The surface covered by this binder is a helix, a short loop and the edge of a beta strand on an Asp23/Gls24 family envelope stress response protein from Microbacterium. The helix presents an arginine, aspartates and some nonpolar side chains, the loop adds another aspartate, and the strand offers exposed backbone for hydrogen bonding. The binder is a 120-residue nanobody. All structures and binding effects discussed here are inferred by computation, and none has been observed experimentally.

The target sequence, which may be one domain of the protein, is: MSTPLTSTGLSPIVRGVAGVTDAYSPRPALTQVADMATAALRGAAVPPPEVVVETAGDVVSVSTRIAVDRAASAADVARGVADALLDQLPDGATVSVDVGRIS

The starting nanobody is: EVQLAESGGGLVEPGGSLRLSCAASGRTYSIESMGWGRQAPGKQRELVATISIDGNTKYVDSVKGRFTISRDNAKNTVYLQMNSLKPEDTAVYYCNANPRLRPNVWRKSWGQGTQVTVSS

The two are predicted to dock like this:
Amino acid sequence: MSTPLTSTGLSPIVRGVAGVTDAYSPRPALTQVADMATAALRGAAVPPPEVVVETAGDVVSVSTRIAVDRAASAADVARGVADALLDQLPDGATVSVDVGRIS
Amino acid sequence: EVQLAESGGGLVEPGGSLRLSCAASGRTYSIESMGWGRQAPGKQRELVATISIDGNTKYVDSVKGRFTISRDNAKNTVYLQMNSLKPEDTAVYYCNANPRLRPNVWRKSWGQGTQVTVSS
Repeated sequence: MSTPLTSTGLSPIVRGVAGVTDAYSPRPALTQVADMATAALRGAAVPPPEVVVETAGDVVSVSTRIAVDRAASAADVARGVADALLDQLPDGATVSVDVGRIS
Repeated sequence: EVQLAESGGGLVEPGGSLRLSCAASGRTYSIESMGWGRQAPGKQRELVATISIDGNTKYVDSVKGRFTISRDNAKNTVYLQMNSLKPEDTAVYYCNANPRLRPNVWRKSWGQGTQVTVSS
């Protein structure tokens, strides 16, 4: 099964991992504000991507920020997200998972 | 960088057994998940079995009951005991690890592979 390497294709994978209660953009807050302002000036209401996919040459990097269930281990949930994302990615890819909230 | 060294492949008759080993070495915070994938001729690589640092295992349906994954955390070594081998198990078997490079960053790493051939 081929999953698109885009925020839209990868976001369901992140949200499907046990213990994840929410996902949101890994980008810095000021970057998110600038992106939203630019989209608004163009008449688009596009929310910040929950999963950022970057490709520099042959190196693929994926990042996301998650909220974790208070009953779950944040470290285990983050590892689960990383493993699930890496299953979709080529050899040598990296995944960055920040835990922004425990709820 | 983490280096993965596989061994234990070979030629075996149907119904036979092989034990694969893979040692991980190099600089890393930890190796949380280790596993095995395989790539048959003309096909894409598929994950076969994984084992977490806590000992939790997962297997693809086609090998359940025949293959057993285990690991030695002190040696950062993962093993795959393959029993009741079938011709369709013929593939290059690759060791996989997702080393933790930083507290919140992981990398997908694969070894060079070891050939397993099951033929009468």

Numbering runs sequentially along each chain and follows no antibody scheme. On the target, the helix includes A78 to D87, the loop L89 to D91, and the strand G92 to V97. The nanobody's CDR3 lies along that strand, with binder N104, W106 and K108 making backbone hydrogen bonds to it. Binder E32 in CDR1 and D54 in CDR2 meet target R79, binder N98 reaches the helix, and framework W110 rests against target D91. Every substitution is in the binder, and each mutant is made from and compared with the reference, the best design up to that point. The starting nanobody is the first reference.

The first mutant combines N104G and V105T in CDR3. The side chain of N104 hydrogen bonds to target S96 and D98 while its backbone pairs with target V97, and V105 leans on target S96. The pair is computed to be about neutral, and the reference stays. G104 keeps the backbone bond but gives up the side-chain bonds, while T105 gains a hydrogen bond to target S96. The strand pairing survives, which may be why so little changes, although opposing effects could also cancel.

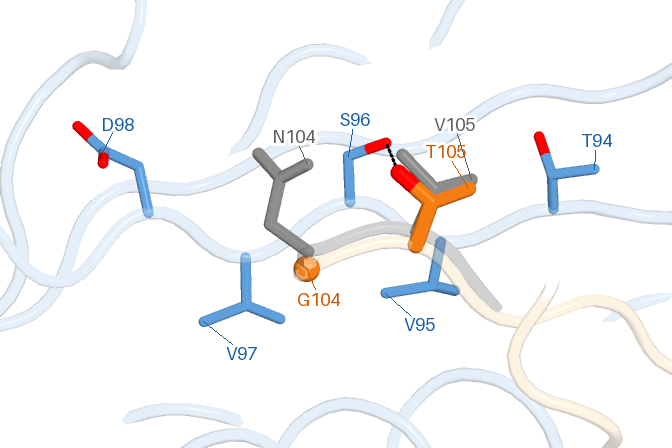
N104G and V105T beside target T94 to D98, with old side chains in gray, new ones in orange and target residues in blue. The close-ups each come from a single predicted structure, whose polar contacts are dashed; the discussion ignores those that don't recur across predictions.

Next, E32K reverses the charge of the CDR1 residue touching target R79, and N104V replaces the asparagine bonded to target S96, V97 and D98. This mutant is computed to be strongly unfavorable, with no reliable binding arrangement. Lysine might be repelled by the target arginine, and a branched valine might not suit the backbone shape at 104. Since the two arrive together, neither can be assigned the blame.

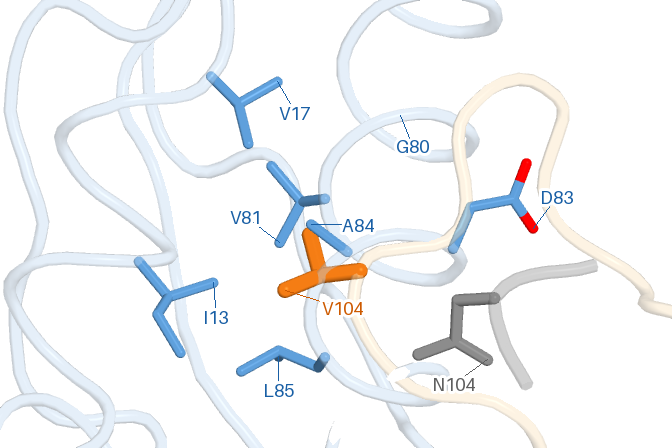
N104V laid onto the earlier design's pose, with target I13, V17, G80, V81, D83, A84 and L85 drawn.

Now take N104G alone, removing the side chain that bonds to target S96 and D98. The substitution is computed to be favorable, and this mutant becomes the reference. G104 still pairs with the backbone of target V97, and in CDR1, binder S33 gains a hydrogen bond to target D83. The asparagine's side-chain bonds are evidently dispensable in the model. Glycine can adopt backbone angles that are costly for other residues, so it may let the loop settle more comfortably.

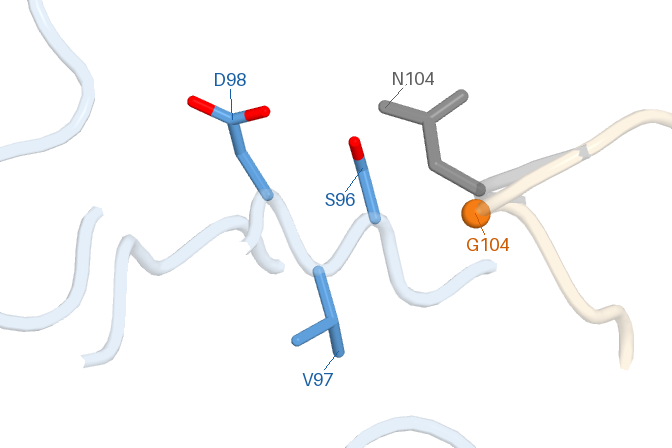
N104G next to target S96, V97 and D98.

W106Y changes the CDR3 tryptophan that lies against target A78, R79, A82 and V97 and pairs its backbone with target V95. The result is computed to be unfavorable. Tyrosine keeps the backbone bond and the contacts with target R79 and A82, but no longer reaches A78 or V97. Binder V105 also loses target S96, while framework R45 and W110 lose, respectively, a salt bridge and a hydrogen bond that they make to target D91 in the reference. The smaller ring probably fills the space between helix and strand less completely, a loss that nothing else in this mutant offsets.

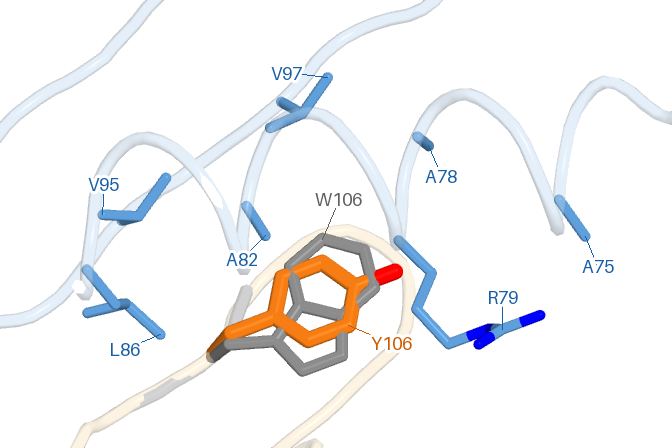
W106Y among target A75, A78, R79, A82, L86, V95 and V97.

Farther along CDR3, K108V replaces a lysine that touches target L86 and L89, hydrogen bonds to the backbone of L86, and pairs its own backbone with target G92 and A93. Valine here is computed to be highly unfavorable, and the model cannot place the binder with any certainty. Lysine offers a long nonpolar stem with a charged tip, well suited to a backbone carbonyl near the end of a helix. Valine has neither the reach nor the hydrogen bond donor, which likely explains the loss.

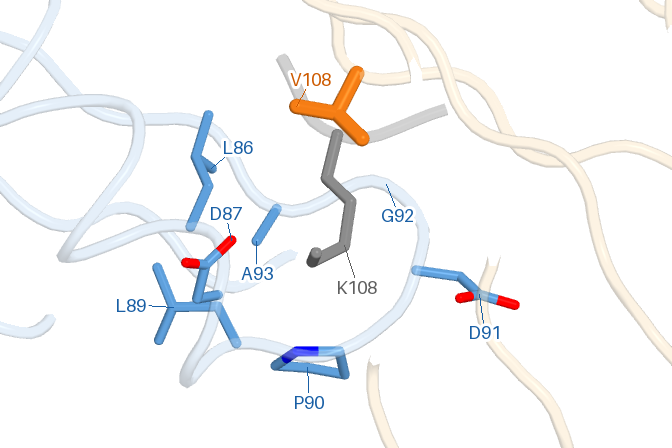
K108V laid onto the earlier design's pose, near target L86, D87 and L89 to A93.

Its neighbor R107, which lies over target G92 and T94, is changed in R107T. The computed effect is unfavorable. Threonine still touches target T94 and adds a hydrogen bond to the backbone of target A93, but loses G92. Binder K108 forms a salt bridge with target D87 while giving up its bond to target L86 and its contact with L89, and binder S33 loses its bond to target D83. A shorter side chain at 107 seems to shift the surrounding contacts, at a cost the new bonds do not repay.

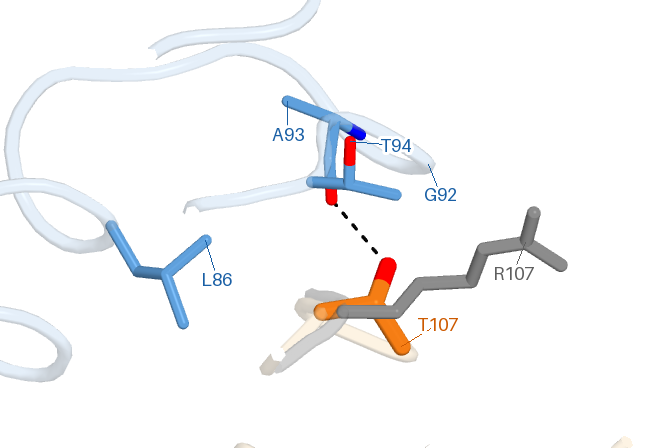
R107T with target L86, G92, A93 and T94.

K108F puts an aromatic ring in place of the lysine that meets target L86 and L89 and pairs with target G92 and A93. This is computed to be very unfavorable, and no dependable complex emerges. Both a small and a large hydrophobic residue have now fared badly here. Despite the nearby target leucines, the site appears to call for a flexible side chain that ends in a hydrogen bond donor.

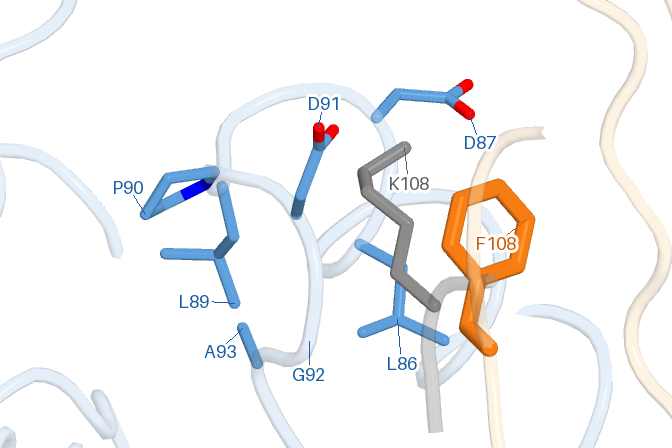
K108F laid onto the earlier design's pose, with target L86, D87 and L89 to A93 shown.

At the base of CDR3, N98 hydrogen bonds to target D83 and sits against target L86. The mutant N98T is computed to be unfavorable. Threonine only grazes those residues. Binder R107 also loses target T94, and binder K108 again trades its bond to target L86 and its contact with L89 for a salt bridge to D87. Threonine is polar, but its hydroxyl sits closer to the backbone than the asparagine amide does and probably cannot reach the aspartate.

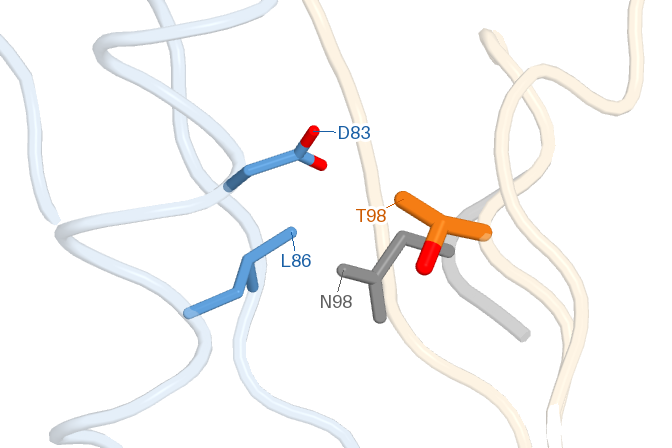
N98T facing target D83 and L86.

N98F replaces the same asparagine, the partner of target D83 and L86, with a much larger residue. The change is computed to be strongly unfavorable and leaves the binding geometry uncertain. Phenylalanine cannot donate a side-chain hydrogen bond, and it may crowd the helix or cover the target's carboxylate without giving it a partner. Taken with threonine, this suggests that both length and polarity matter at 98.

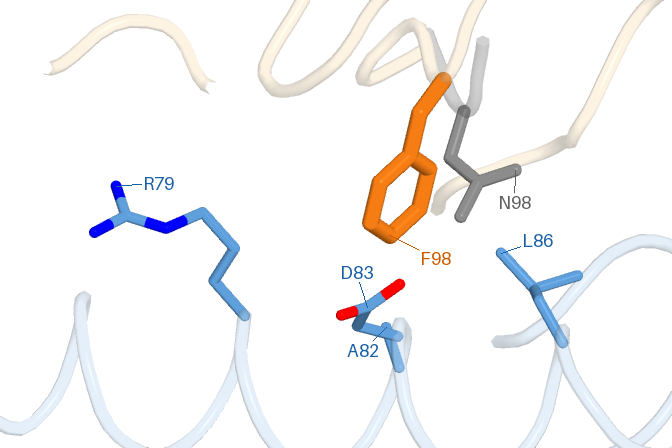
N98F beside target R79, A82, D83 and L86.

The next mutant pairs S33R with W106Y. In the reference, S33 hydrogen bonds to target D83, and W106 contacts target A78, R79, A82 and V97 while pairing with V95. Together the substitutions are computed to be favorable, and both enter the new reference. R33 lies against target D83 and extends to a salt bridge with target D87. Y106 keeps target R79, A82 and the V95 backbone bond, and binder K108 loses its packing against target L89. Because W106Y alone is unfavorable on the same background, the gain probably comes from arginine meeting the acidic part of the helix. Whether tyrosine helps in this setting or is merely tolerated remains open.

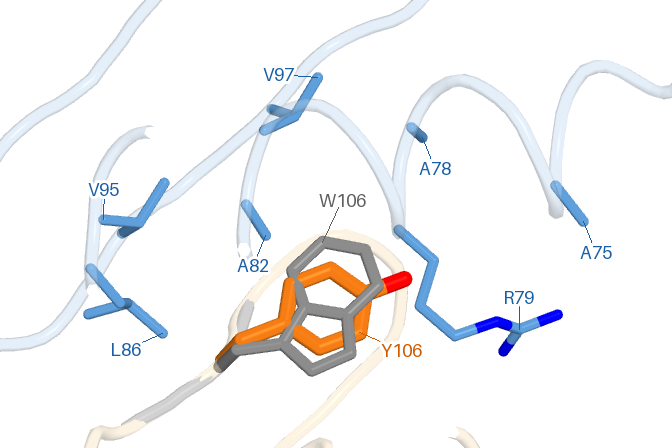
W106Y with target A75, A78, R79, A82, L86, V95 and V97 around it.

R33L and R107K then replace two arginines, one engaging target D83 and D87 and the other touching target T94. The combination is computed to be highly unfavorable, with no trustworthy placement on the target. Leucine cannot form the salt bridge, whereas lysine at 107 at least preserves the charge. That makes position 33 the likelier cause on chemical grounds, but this mutant does not separate the two.

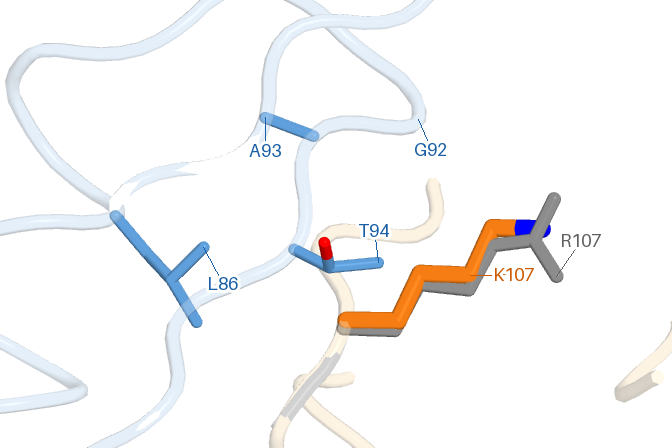
R107K near target L86, G92, A93 and T94.

Within CDR3, N98I replaces the asparagine that meets target D83 and L86, and L101P replaces a leucine that only brushes target T94. This pair is computed to be very unfavorable, and the model settles on no clear complex. Isoleucine cannot bond to the aspartate, in keeping with the other results at 98. Proline restricts the backbone and could distort the loop, so either substitution or both may be responsible.

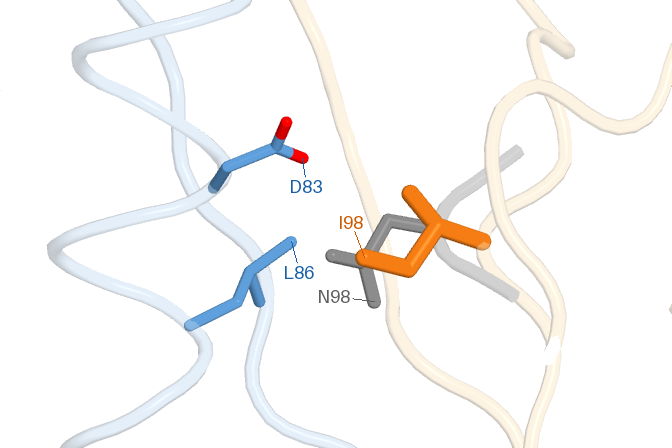
N98I opposite target D83 and L86.

E32D shortens the glutamate that now both touches target R79 and forms a salt bridge with it. It comes with G104S, which adds a small side chain where the backbone pairs with target V97. The computed outcome is essentially unchanged, so the reference is kept. D32 touches target R79 without the salt bridge, and S104 retains the backbone bond. Binder V105 loses target S96, and binder Y106 loses target R79. Unless the effects cancel, the salt bridge from 32 contributes little and serine is acceptable at 104.

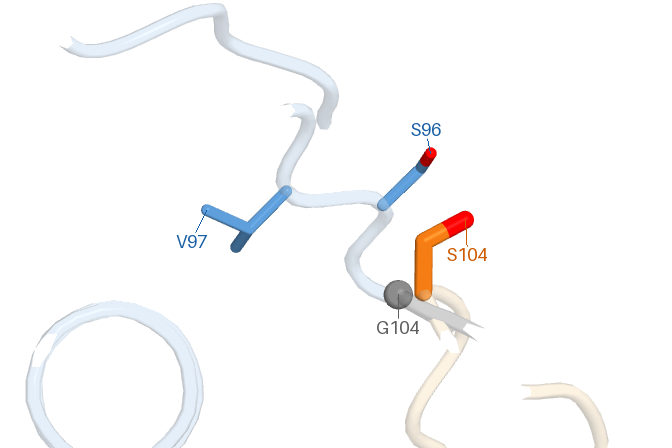
G104S alongside target S96 and V97.

G104N restores the original asparagine opposite target V97, together with K108R. The reference lysine touches target L86, bonds to the backbone of target L86 and L89, and pairs with target G92 and A93. The mutant is computed to be unfavorable. N104 regains its bonds to target S96 and D98. R108 keeps target L86 and A93 and adds a salt bridge with D87, but loses the bonds to L89 and G92. Binder D54 also comes close to the like charge of target D76. The bulkier arginine tip may fit the loop less well, though undoing the favorable N104G could itself account for the decline.

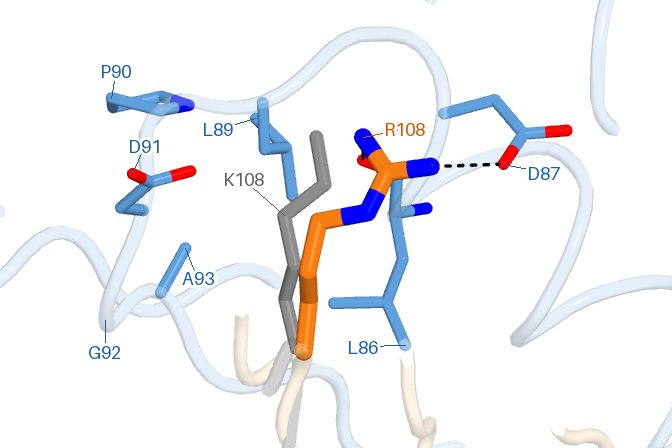
K108R amid target L86, D87 and L89 to A93.

R33I alone replaces the arginine that rests on target D83 and forms a salt bridge with target D87. It is computed to be strongly unfavorable, and no credible bound arrangement is found. Here the effect belongs to position 33. Serine and arginine can each give these aspartates a polar partner, while isoleucine cannot, and the same reasoning would cover the earlier leucine.

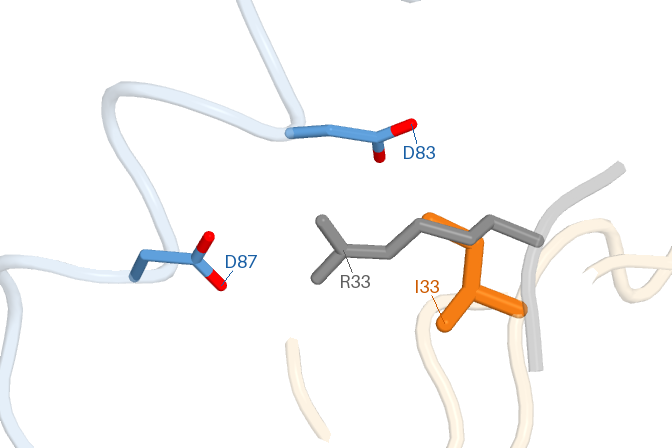
R33I in front of target D83 and D87.

Next door, E32H replaces the glutamate that lies against target R79 and forms a salt bridge with it. Histidine is computed to be favorable, and the mutant takes over as the reference. H32 keeps the contact with target R79 without the salt bridge, while binder R33 gains a salt bridge with target D83. A histidine ring can stack against arginine, and removing the adjacent negative charge may free R33 to engage the target more fully. This would fit the lack of gain with aspartate, which keeps that charge.

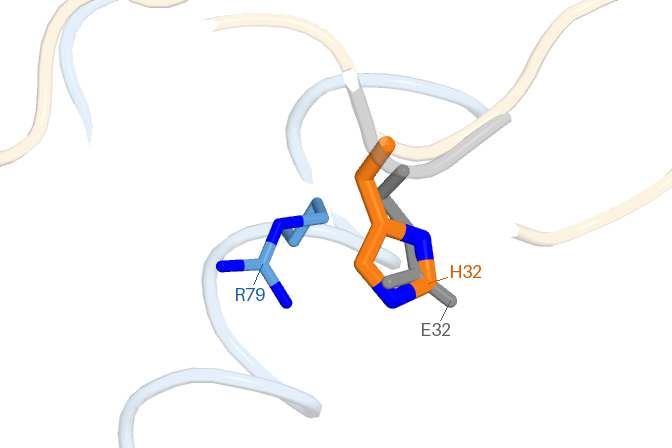
E32H against target R79.

In CDR2, I53S and N56T change residues that have no consistent contact with the target. Their computed effect is neutral, and they are not carried forward. Neither new side chain makes a steady contact, although binder K108 loses its backbone bond to target G92. Positions outside the interface plausibly have little influence, and the contacts do not explain the distant change at 108.

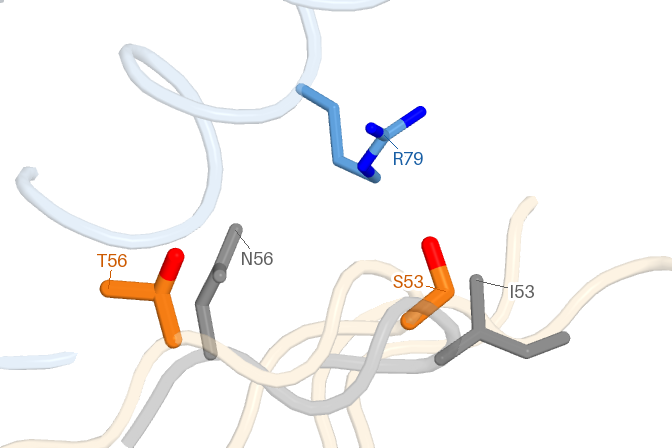
I53S and N56T, with target R79 drawn.

V105T, on its own, puts a hydroxyl on the CDR3 side chain that leans on target S96. The substitution is computed to be neither favorable nor unfavorable, and valine stays. Threonine hydrogen bonds to target S96, as it does in the first mutant. The two residues have nearly the same shape, and a new hydrogen bond may gain little when it replaces bonds to water.

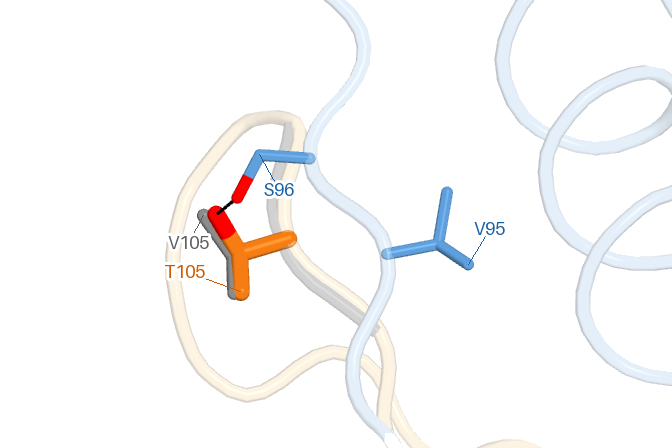
V105T beside target V95 and S96.

The best design overall is therefore the reference established by E32H, which also carries S33R, N104G and W106Y. It is computed to be much more favorable than the starting nanobody, and its interface is predicted with confidence.

Its sequence is: EVQLAESGGGLVEPGGSLRLSCAASGRTYSIHRMGWGRQAPGKQRELVATISIDGNTKYVDSVKGRFTISRDNAKNTVYLQMNSLKPEDTAVYYCNANPRLRPGVYRKSWGQGTQVTVSS

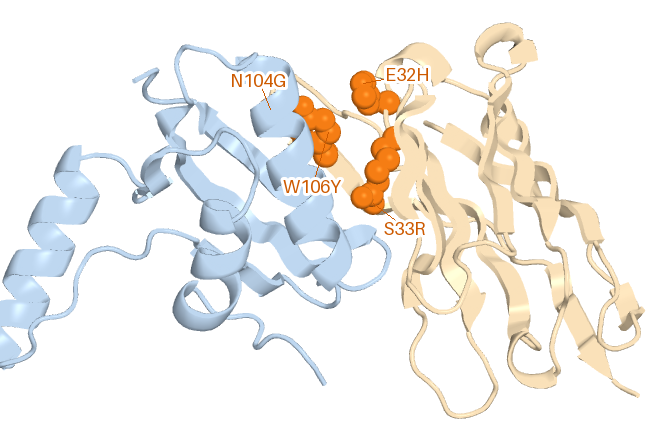
The whole final complex, with the target in pale blue, the binder in pale orange and the side chains that differ from the start as orange spheres.

Against this target, the predictions favor a CDR3 that pairs with the exposed strand, through the backbone of binder 104, 106 and 108, while other side chains grip the helix. They favor glycine at 104, with serine apparently tolerated, and accept valine or threonine at 105. An aromatic ring at 106 meets target R79 and A82, but tyrosine costs something relative to tryptophan when introduced alone and is carried forward only alongside R33. Arginine is preferred to threonine at 107. Lysine is preferred at 108, where it reaches the backbone of target L86 and L89.

On the helix, the predictions favor arginine at binder 33 for target D83 and D87, asparagine at 98 for D83 and L86, and histidine over an acidic residue at 32 for R79. Framework R45 and W110 complete the modelled interface at target D91. The clearest thing to avoid is a hydrophobic replacement at 33, 98 or 108, where the target's aspartates and backbone carbonyls appear to need polar partners of the appropriate length.